Nanobody variants against a YwqK family antitoxin

The target is a bacterial toxin-antitoxin system antitoxin of the YwqK family.

Target sequence: MTAKATRAKPHIQYHKDGSVWAKGQTTGDVPTGYWEWFRKDGTRLRSGFFEDGKQVGEWTTYDRKGRVYKVTKMSPGTV

Starting nanobody, numbered sequentially along its chain: QVQLVESGGGLVQAGGSLRLSCAASGFTALFPYLGWYRQAPGKQRELVAAIDLLGGTIYADFVKGRFTISRGNAKNTVYLQMNSLSVEDTAVYYCATGGGDPGDDDTLDYWGQGTQVTVSS

Structure prediction before any mutation:
Amino acid sequence: MTAKATRAKPHIQYHKDGSVWAKGQTTGDVPTGYWEWFRKDGTRLRSGFFEDGKQVGEWTTYDRKGRVYKVTKMSPGTV
Amino acid sequence: QVQLVESGGGLVQAGGSLRLSCAASGFTALFPYLGWYRQAPGKQRELVAAIDLLGGTIYADFVKGRFTISRGNAKNTVYLQMNSLSVEDTAVYYCATGGGDPGDDDTLDYWGQGTQVTVSS
Repeated sequence: MTAKATRAKPHIQYHKDGSVWAKGQTTGDVPTGYWEWFRKDGTRLRSGFFEDGKQVGEWTTYDRKGRVYKVTKMSPGTV
Repeated sequence: QVQLVESGGGLVQAGGSLRLSCAASGFTALFPYLGWYRQAPGKQRELVAAIDLLGGTIYADFVKGRFTISRGNAKNTVYLQMNSLSVEDTAVYYCATGGGDPGDDDTLDYWGQGTQVTVSS
């Protein structure tokens, strides 16, 4: 039988005013998978992916109108 | 329960250099932005530099290439390398995060206790 497998659990962190600052999931307090960040006015600031705590894939920054402002690709072989 | 701790301040002669560090804890993912701010006695606190998750940076006009902000890859640690220091750079330096963009509504939720930088002539 597989030893206790670590499952990703939802994680939300808030600004002090109670609005969502960051949301995604963790495995053992390590960020994994898809994550989003928000400004205090509720607009999305950033989204991206973690794999075992490392940034991977496409990371997107959004302007206050919800439009894509910048996309950055994280290459597995480039640091 | 985000906590920020600054270090690396001190006394330095004009023309000298210092490197400040900001160590962050209590946040699971990387901060979207983290900034350095400074306040001299009797003056308003002002932005010095900020950095995002992707290495994008913003510098105040007075920095003029003398300071460099950087982020450690494996930790929520941010550095401020300060070169060509002058007496006007004397201040308490704070790292801070918790808002949206660094140049946005500047009510940042989380501040360090500050580190003193004193530049002697």

All structures and outcomes here are computed predictions, not laboratory measurements.

The first candidate, Y33→F + G98→E, has a predicted affinity below that of the starting design. Binder Y33 in CDR1 originally rests against target L45, and the backbone of G98 in CDR3 hydrogen-bonds to target H15. The changes remove a hydroxyl and add a charged side chain, but the variant cannot be placed reliably, so neither can be singled out.

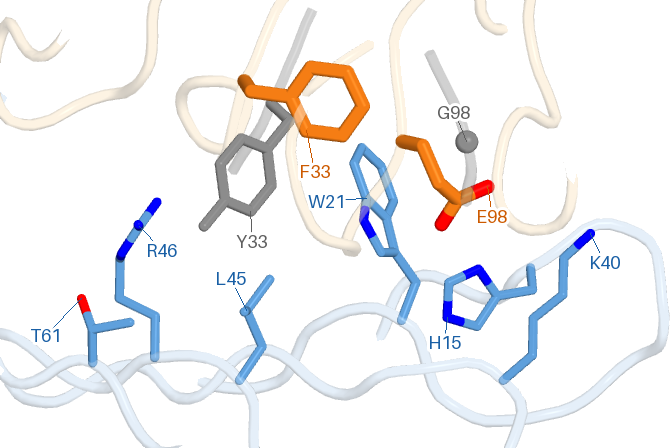
Y33→F + G98→E near target H15, W21, K40 and L45, with old side chains gray, new ones orange and target residues blue. These views use one predicted model apiece and draw its polar contacts as dashes; the text goes by what most predictions agree on, which may be fewer bonds.

With F27→Y + P32→W, predicted binding comes out weaker than for the current lead, still the starting design. In CDR1, F27 lies against target Q13, W21 and A22, while P32 meets target W21, W37 and L45. A polar hydroxyl or a bulky indole may fit this largely aromatic surface poorly, though no dependable pose confirms it.

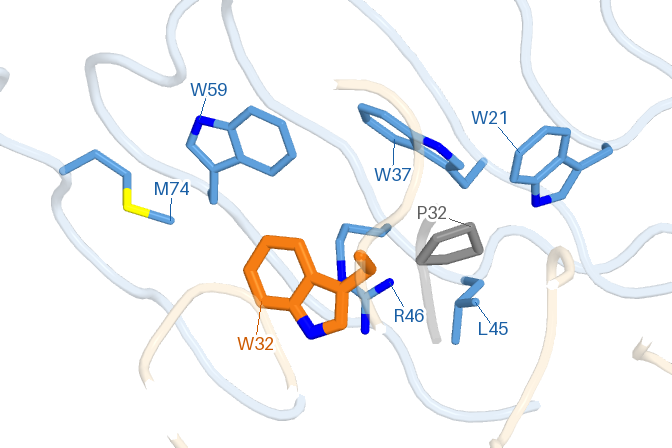
P32→W beside target W21, W37, L45 and R46.

For G98→M + G100→L, the computed verdict is a loss. Of these CDR3 glycines, only G98 holds the target steadily, through its backbone bond to H15. Large hydrophobic side chains could crowd or stiffen the loop, but their placement is uncertain.

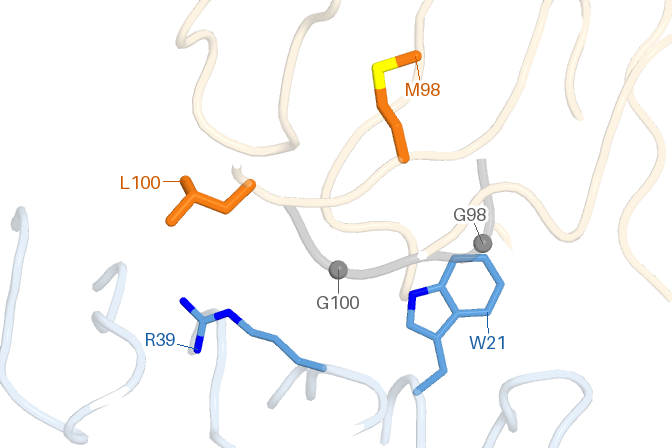
G98→M + G100→L laid onto the earlier design's pose, near target W21 and R39.

The F27→L + L54→F variant's affinity is expected to sink below the current lead's. Binder position 27 gives up its ring beside target W21, while position 54 in CDR2 acquires one where leucine lay against target R46 and W59. Either shape change could be responsible, and the new contacts are unresolved.

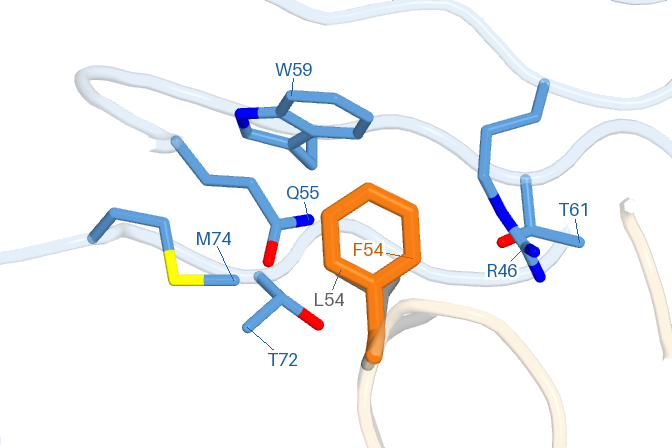
L54→F laid onto the earlier design's pose, near target R46, W59 and T72.

With G26→L + L30→G, modelled binding is weaker. In the lead's CDR1, the backbones of G26 and L30 hydrogen-bond to target Q13 and W37 respectively, and the L30 side chain meets target F50 and Q55. No trustworthy pose emerges, but glycine cannot supply that packing, and leucine at 26 may restrict the backbone.

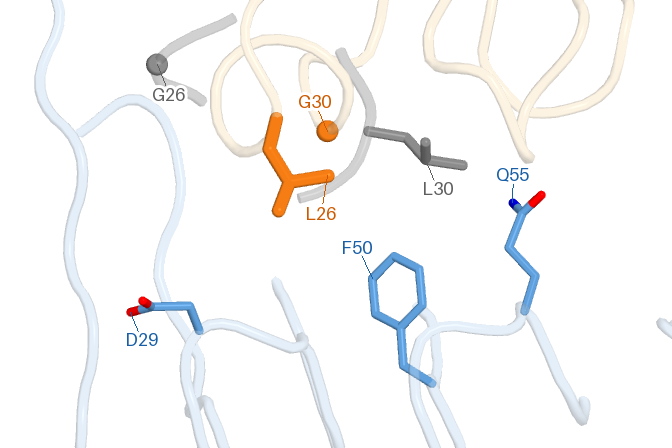
G26→L + L30→G laid onto the earlier design's pose, near target D29, F50 and Q55.

For Y33→I + L54→N, the prediction is a loss. Isoleucine replaces the ring beside target L45, and a polar amide replaces the leucine against target R46 and W59. Poorer hydrophobic packing is plausible, although the variant's position remains unclear.

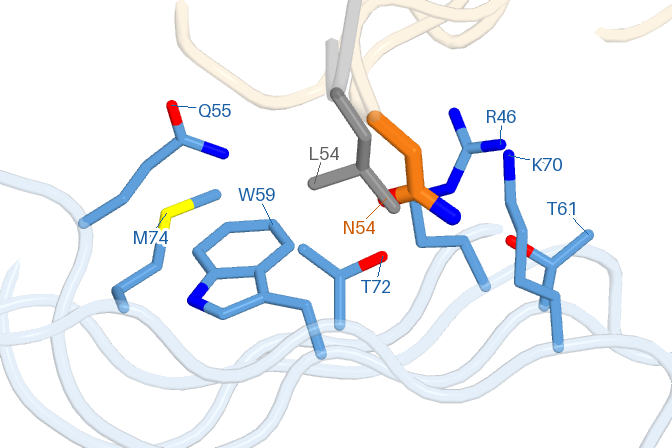
L54→N laid onto the earlier design's pose, near target R46, W59 and K70.

The G56→D variant's predicted affinity rises far above the current lead's. Glycine at this CDR2 position has no lasting target contact, whereas aspartate forms a salt bridge with target K70. Binder F27 also gains packing against target W37. Pairing an available positive charge probably explains much of the gain, and this candidate becomes the current lead.

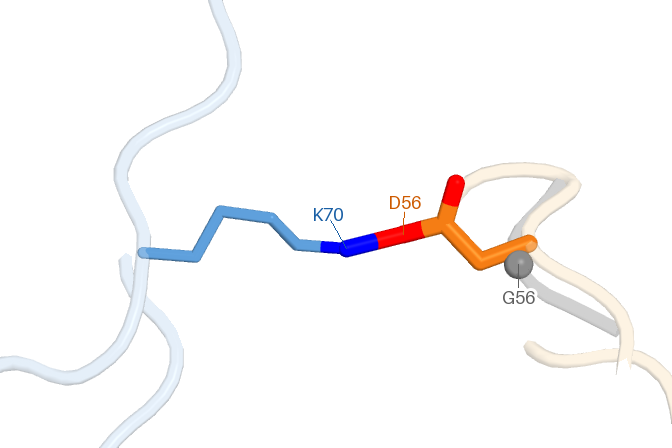
G56→D beside target K70.

With L53→F, computed binding comes out far weaker. Binder L53 in CDR2 nestles against target W37, R46 and W59, its backbone hydrogen-bonded to target Q55. Phenylalanine keeps those neighbours but loses the bond. Binder G26 also loses its bond to target Q13, and F27 its packing with target A22 and W37, suggesting that the larger ring unseats CDR1.

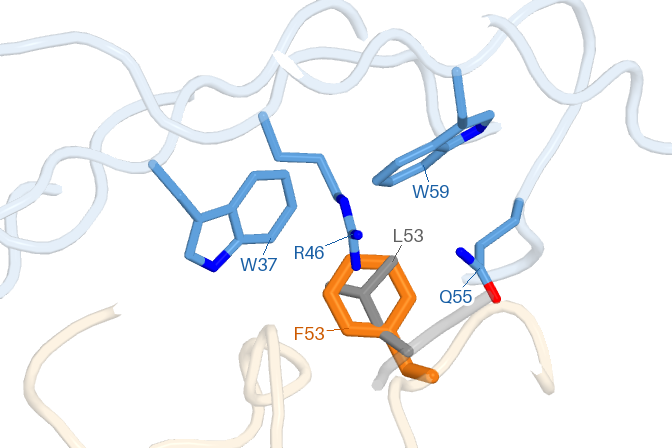
L53→F among target W37, R46, Q55 and W59.

For D101→M + D104→W in CDR3, the computed verdict is a large loss. Position 101 only grazes the target before and after. Binder D104 has a salt bridge to target R64, whereas tryptophan merely brushes target R39. Binder D105 takes over the bridge, but F27 loses contact with target Q13, A22 and W37. Removing acids beside a basic patch may be costly, though the two changes cannot be separated.

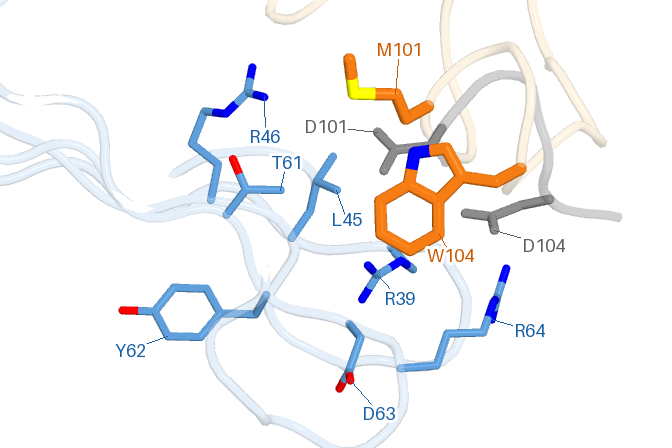
D101→M + D104→W near target R39, L45, R46 and R64.

The F27→W + F31→L variant's affinity is predicted to fall below the current lead's. Both CDR1 positions still touch target W21, but W27 lacks phenylalanine's contact with target W37, and binder G26 loses its bond to target Q13. The original pair seems to match this surface more closely.

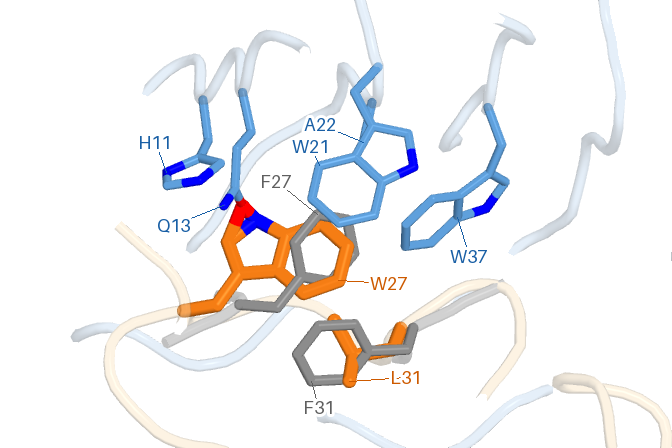
F27→W + F31→L near target Q13, W21, A22 and W37.

With D52→S, predicted binding is far weaker. Binder D52 in CDR2 leans on target R46 and forms a salt bridge with it, which neutral serine cannot do. The variant has no reliable pose, but so large an effect from one change suggests that this charge pair anchors the loop.

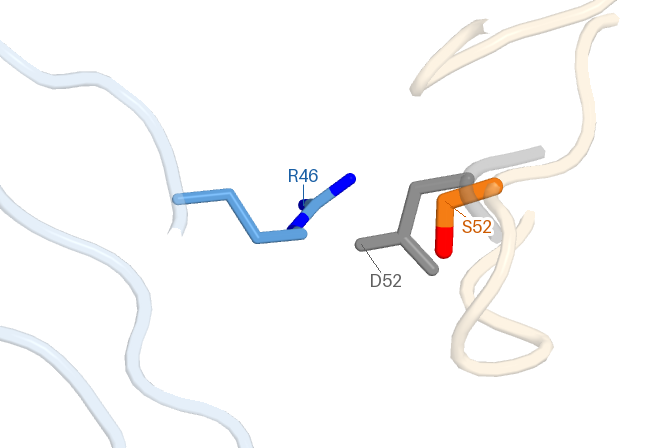
D52→S beside target R46.

For G98→S, the prediction is a large loss. In the current lead, G98 skims target H15, W21 and K40, while serine makes no stable contact. Binder T107 loses its backbone bond to target K40, and F27 its packing with target A22 and W37. New contacts from binder A29 to target W37 and binder D109 to target H15 apparently do not compensate. As with glutamate and methionine here, the result suggests a need for glycine's small size or backbone freedom.

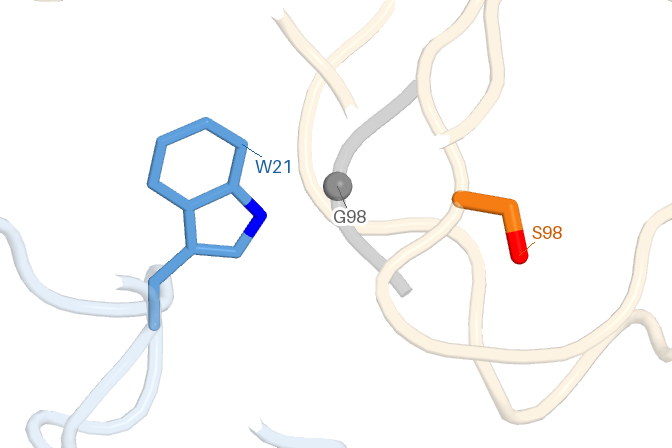
G98→S beside target W21.

The D52→Y + L53→Y variant's modelled affinity sinks far below the current lead's. Its placement is uncertain, but it removes the acid paired with target R46 and puts a ring where leucine fitted against target W37 and W59. Both echo the unfavorable single changes at these positions.

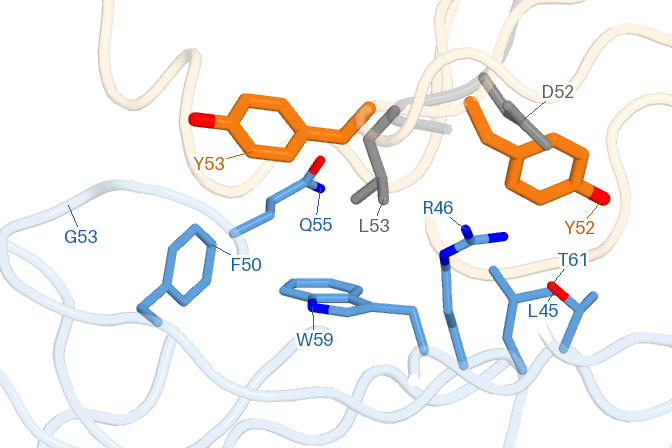
D52→Y + L53→Y near target R46, F50, Q55 and W59.

With G100→D + Y110→W in CDR3, predicted binding comes out stronger. Where G100 only brushed target R39, aspartate lies against target R39 and K40, hydrogen-bonds to the K40 backbone and forms a salt bridge with target R64. Binder W110 keeps tyrosine's packing with target K16 and W21. In exchange, binder D104 gives up its bridge to R64, and target R46 loses its bond to the binder's P32 backbone and its packing with D52. The contacts point toward D100, but neither change is tested alone. Both pass into the new lead.

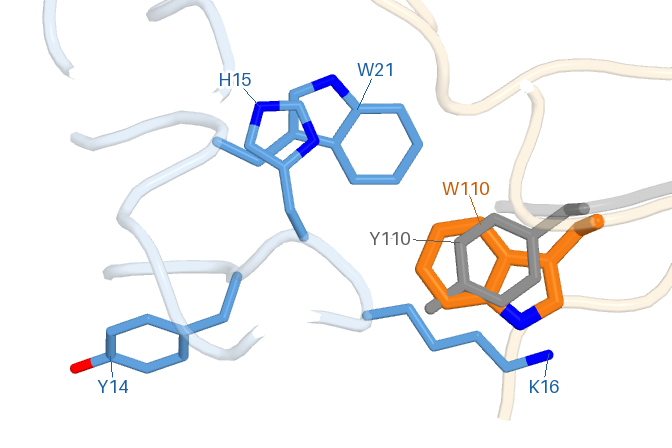
Y110→W near target H15, K16 and W21.

For Y33→F + D105→P, the computed verdict is a gain. Neither position holds the target steadily before or after, and binder T107 and D109 lose hydrogen bonds to target K40 and K16 respectively, so the contacts do not explain the result. Proline might help preshape CDR3, but that is conjecture. Both changes are carried forward.

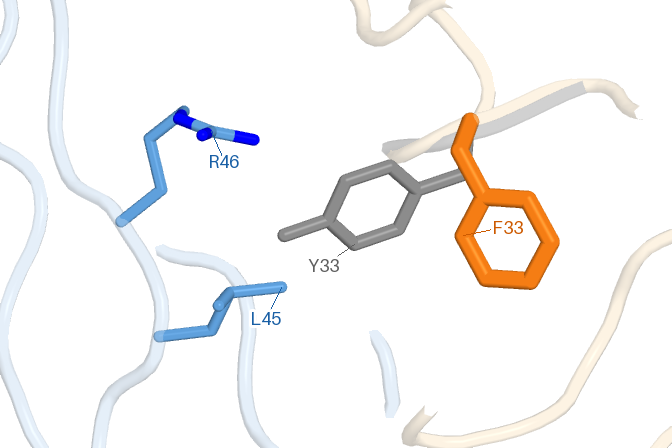
Y33→F near target L45 and R46.

The L54→T + D100→S variant's affinity is expected to drop below the current lead's. Threonine keeps leucine's contacts with target R46 and T72, adds M74 and hydrogen-bonds to K70, but leaves target W59. Serine only grazes target K40 and R64, without aspartate's salt bridge or hydrogen bond. These losses presumably outweigh the additions, and the lead stands.

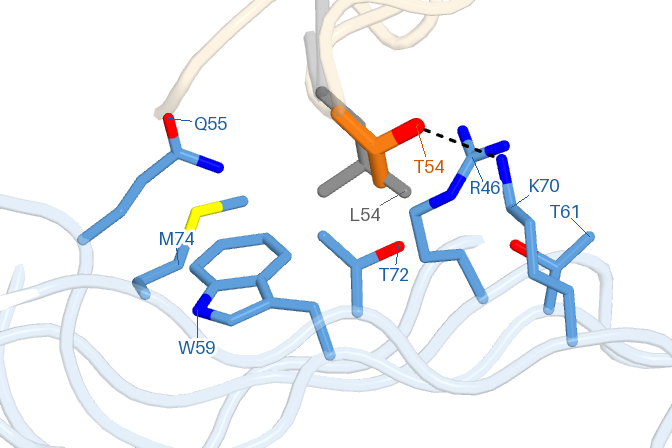
L54→T near target R46, W59, K70, T72 and M74.

The best design overall carries Y33→F + G56→D + G100→D + D105→P + Y110→W. It is predicted to bind far better than the start, with a confidently modelled interface.

Final sequence: QVQLVESGGGLVQAGGSLRLSCAASGFTALFPFLGWYRQAPGKQRELVAAIDLLGDTIYADFVKGRFTISRGNAKNTVYLQMNSLSVEDTAVYYCATGGDDPGDPDTLDWWGQGTQVTVSS

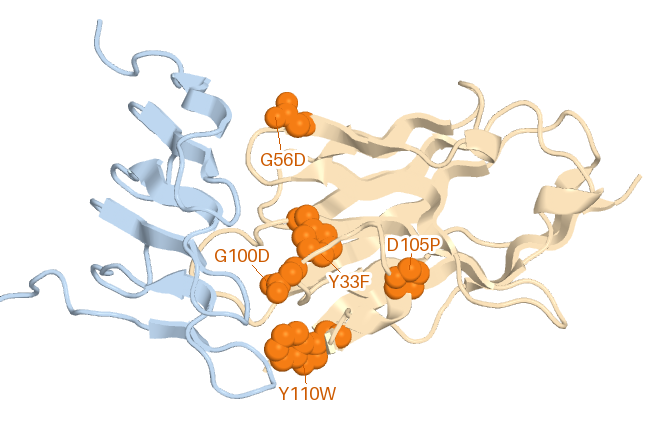
The final complex, with the target pale blue, the binder pale orange and side chains that differ from the start as orange spheres.

The predictions favor a binder that covers this target's aromatic strands with closely fitted hydrophobic side chains. Binder F27, F31 and P32 gather around target W21, with F27 and P32 also reaching W37. Binder A29 and L30 meet target F50, leucines 53 and 54 lie against target W59, and an aromatic residue at 110 covers target K16 and W21. Hydrogen bonds from binder G26, T28, L30 and L53 accompany this packing.

They also favor acids facing the target's basic residues: binder D52 with target R46, D56 with K70, D100 with R64 and D109 with K40. Single changes support the first two most directly. The clearest things to avoid are losing the acid at 52, putting an aromatic ring at 53 and replacing glycine at 98. Paired changes suggest, less firmly, keeping phenylalanine at 27 and leucine at 54, and not trading CDR3 acids for bulky hydrophobic residues.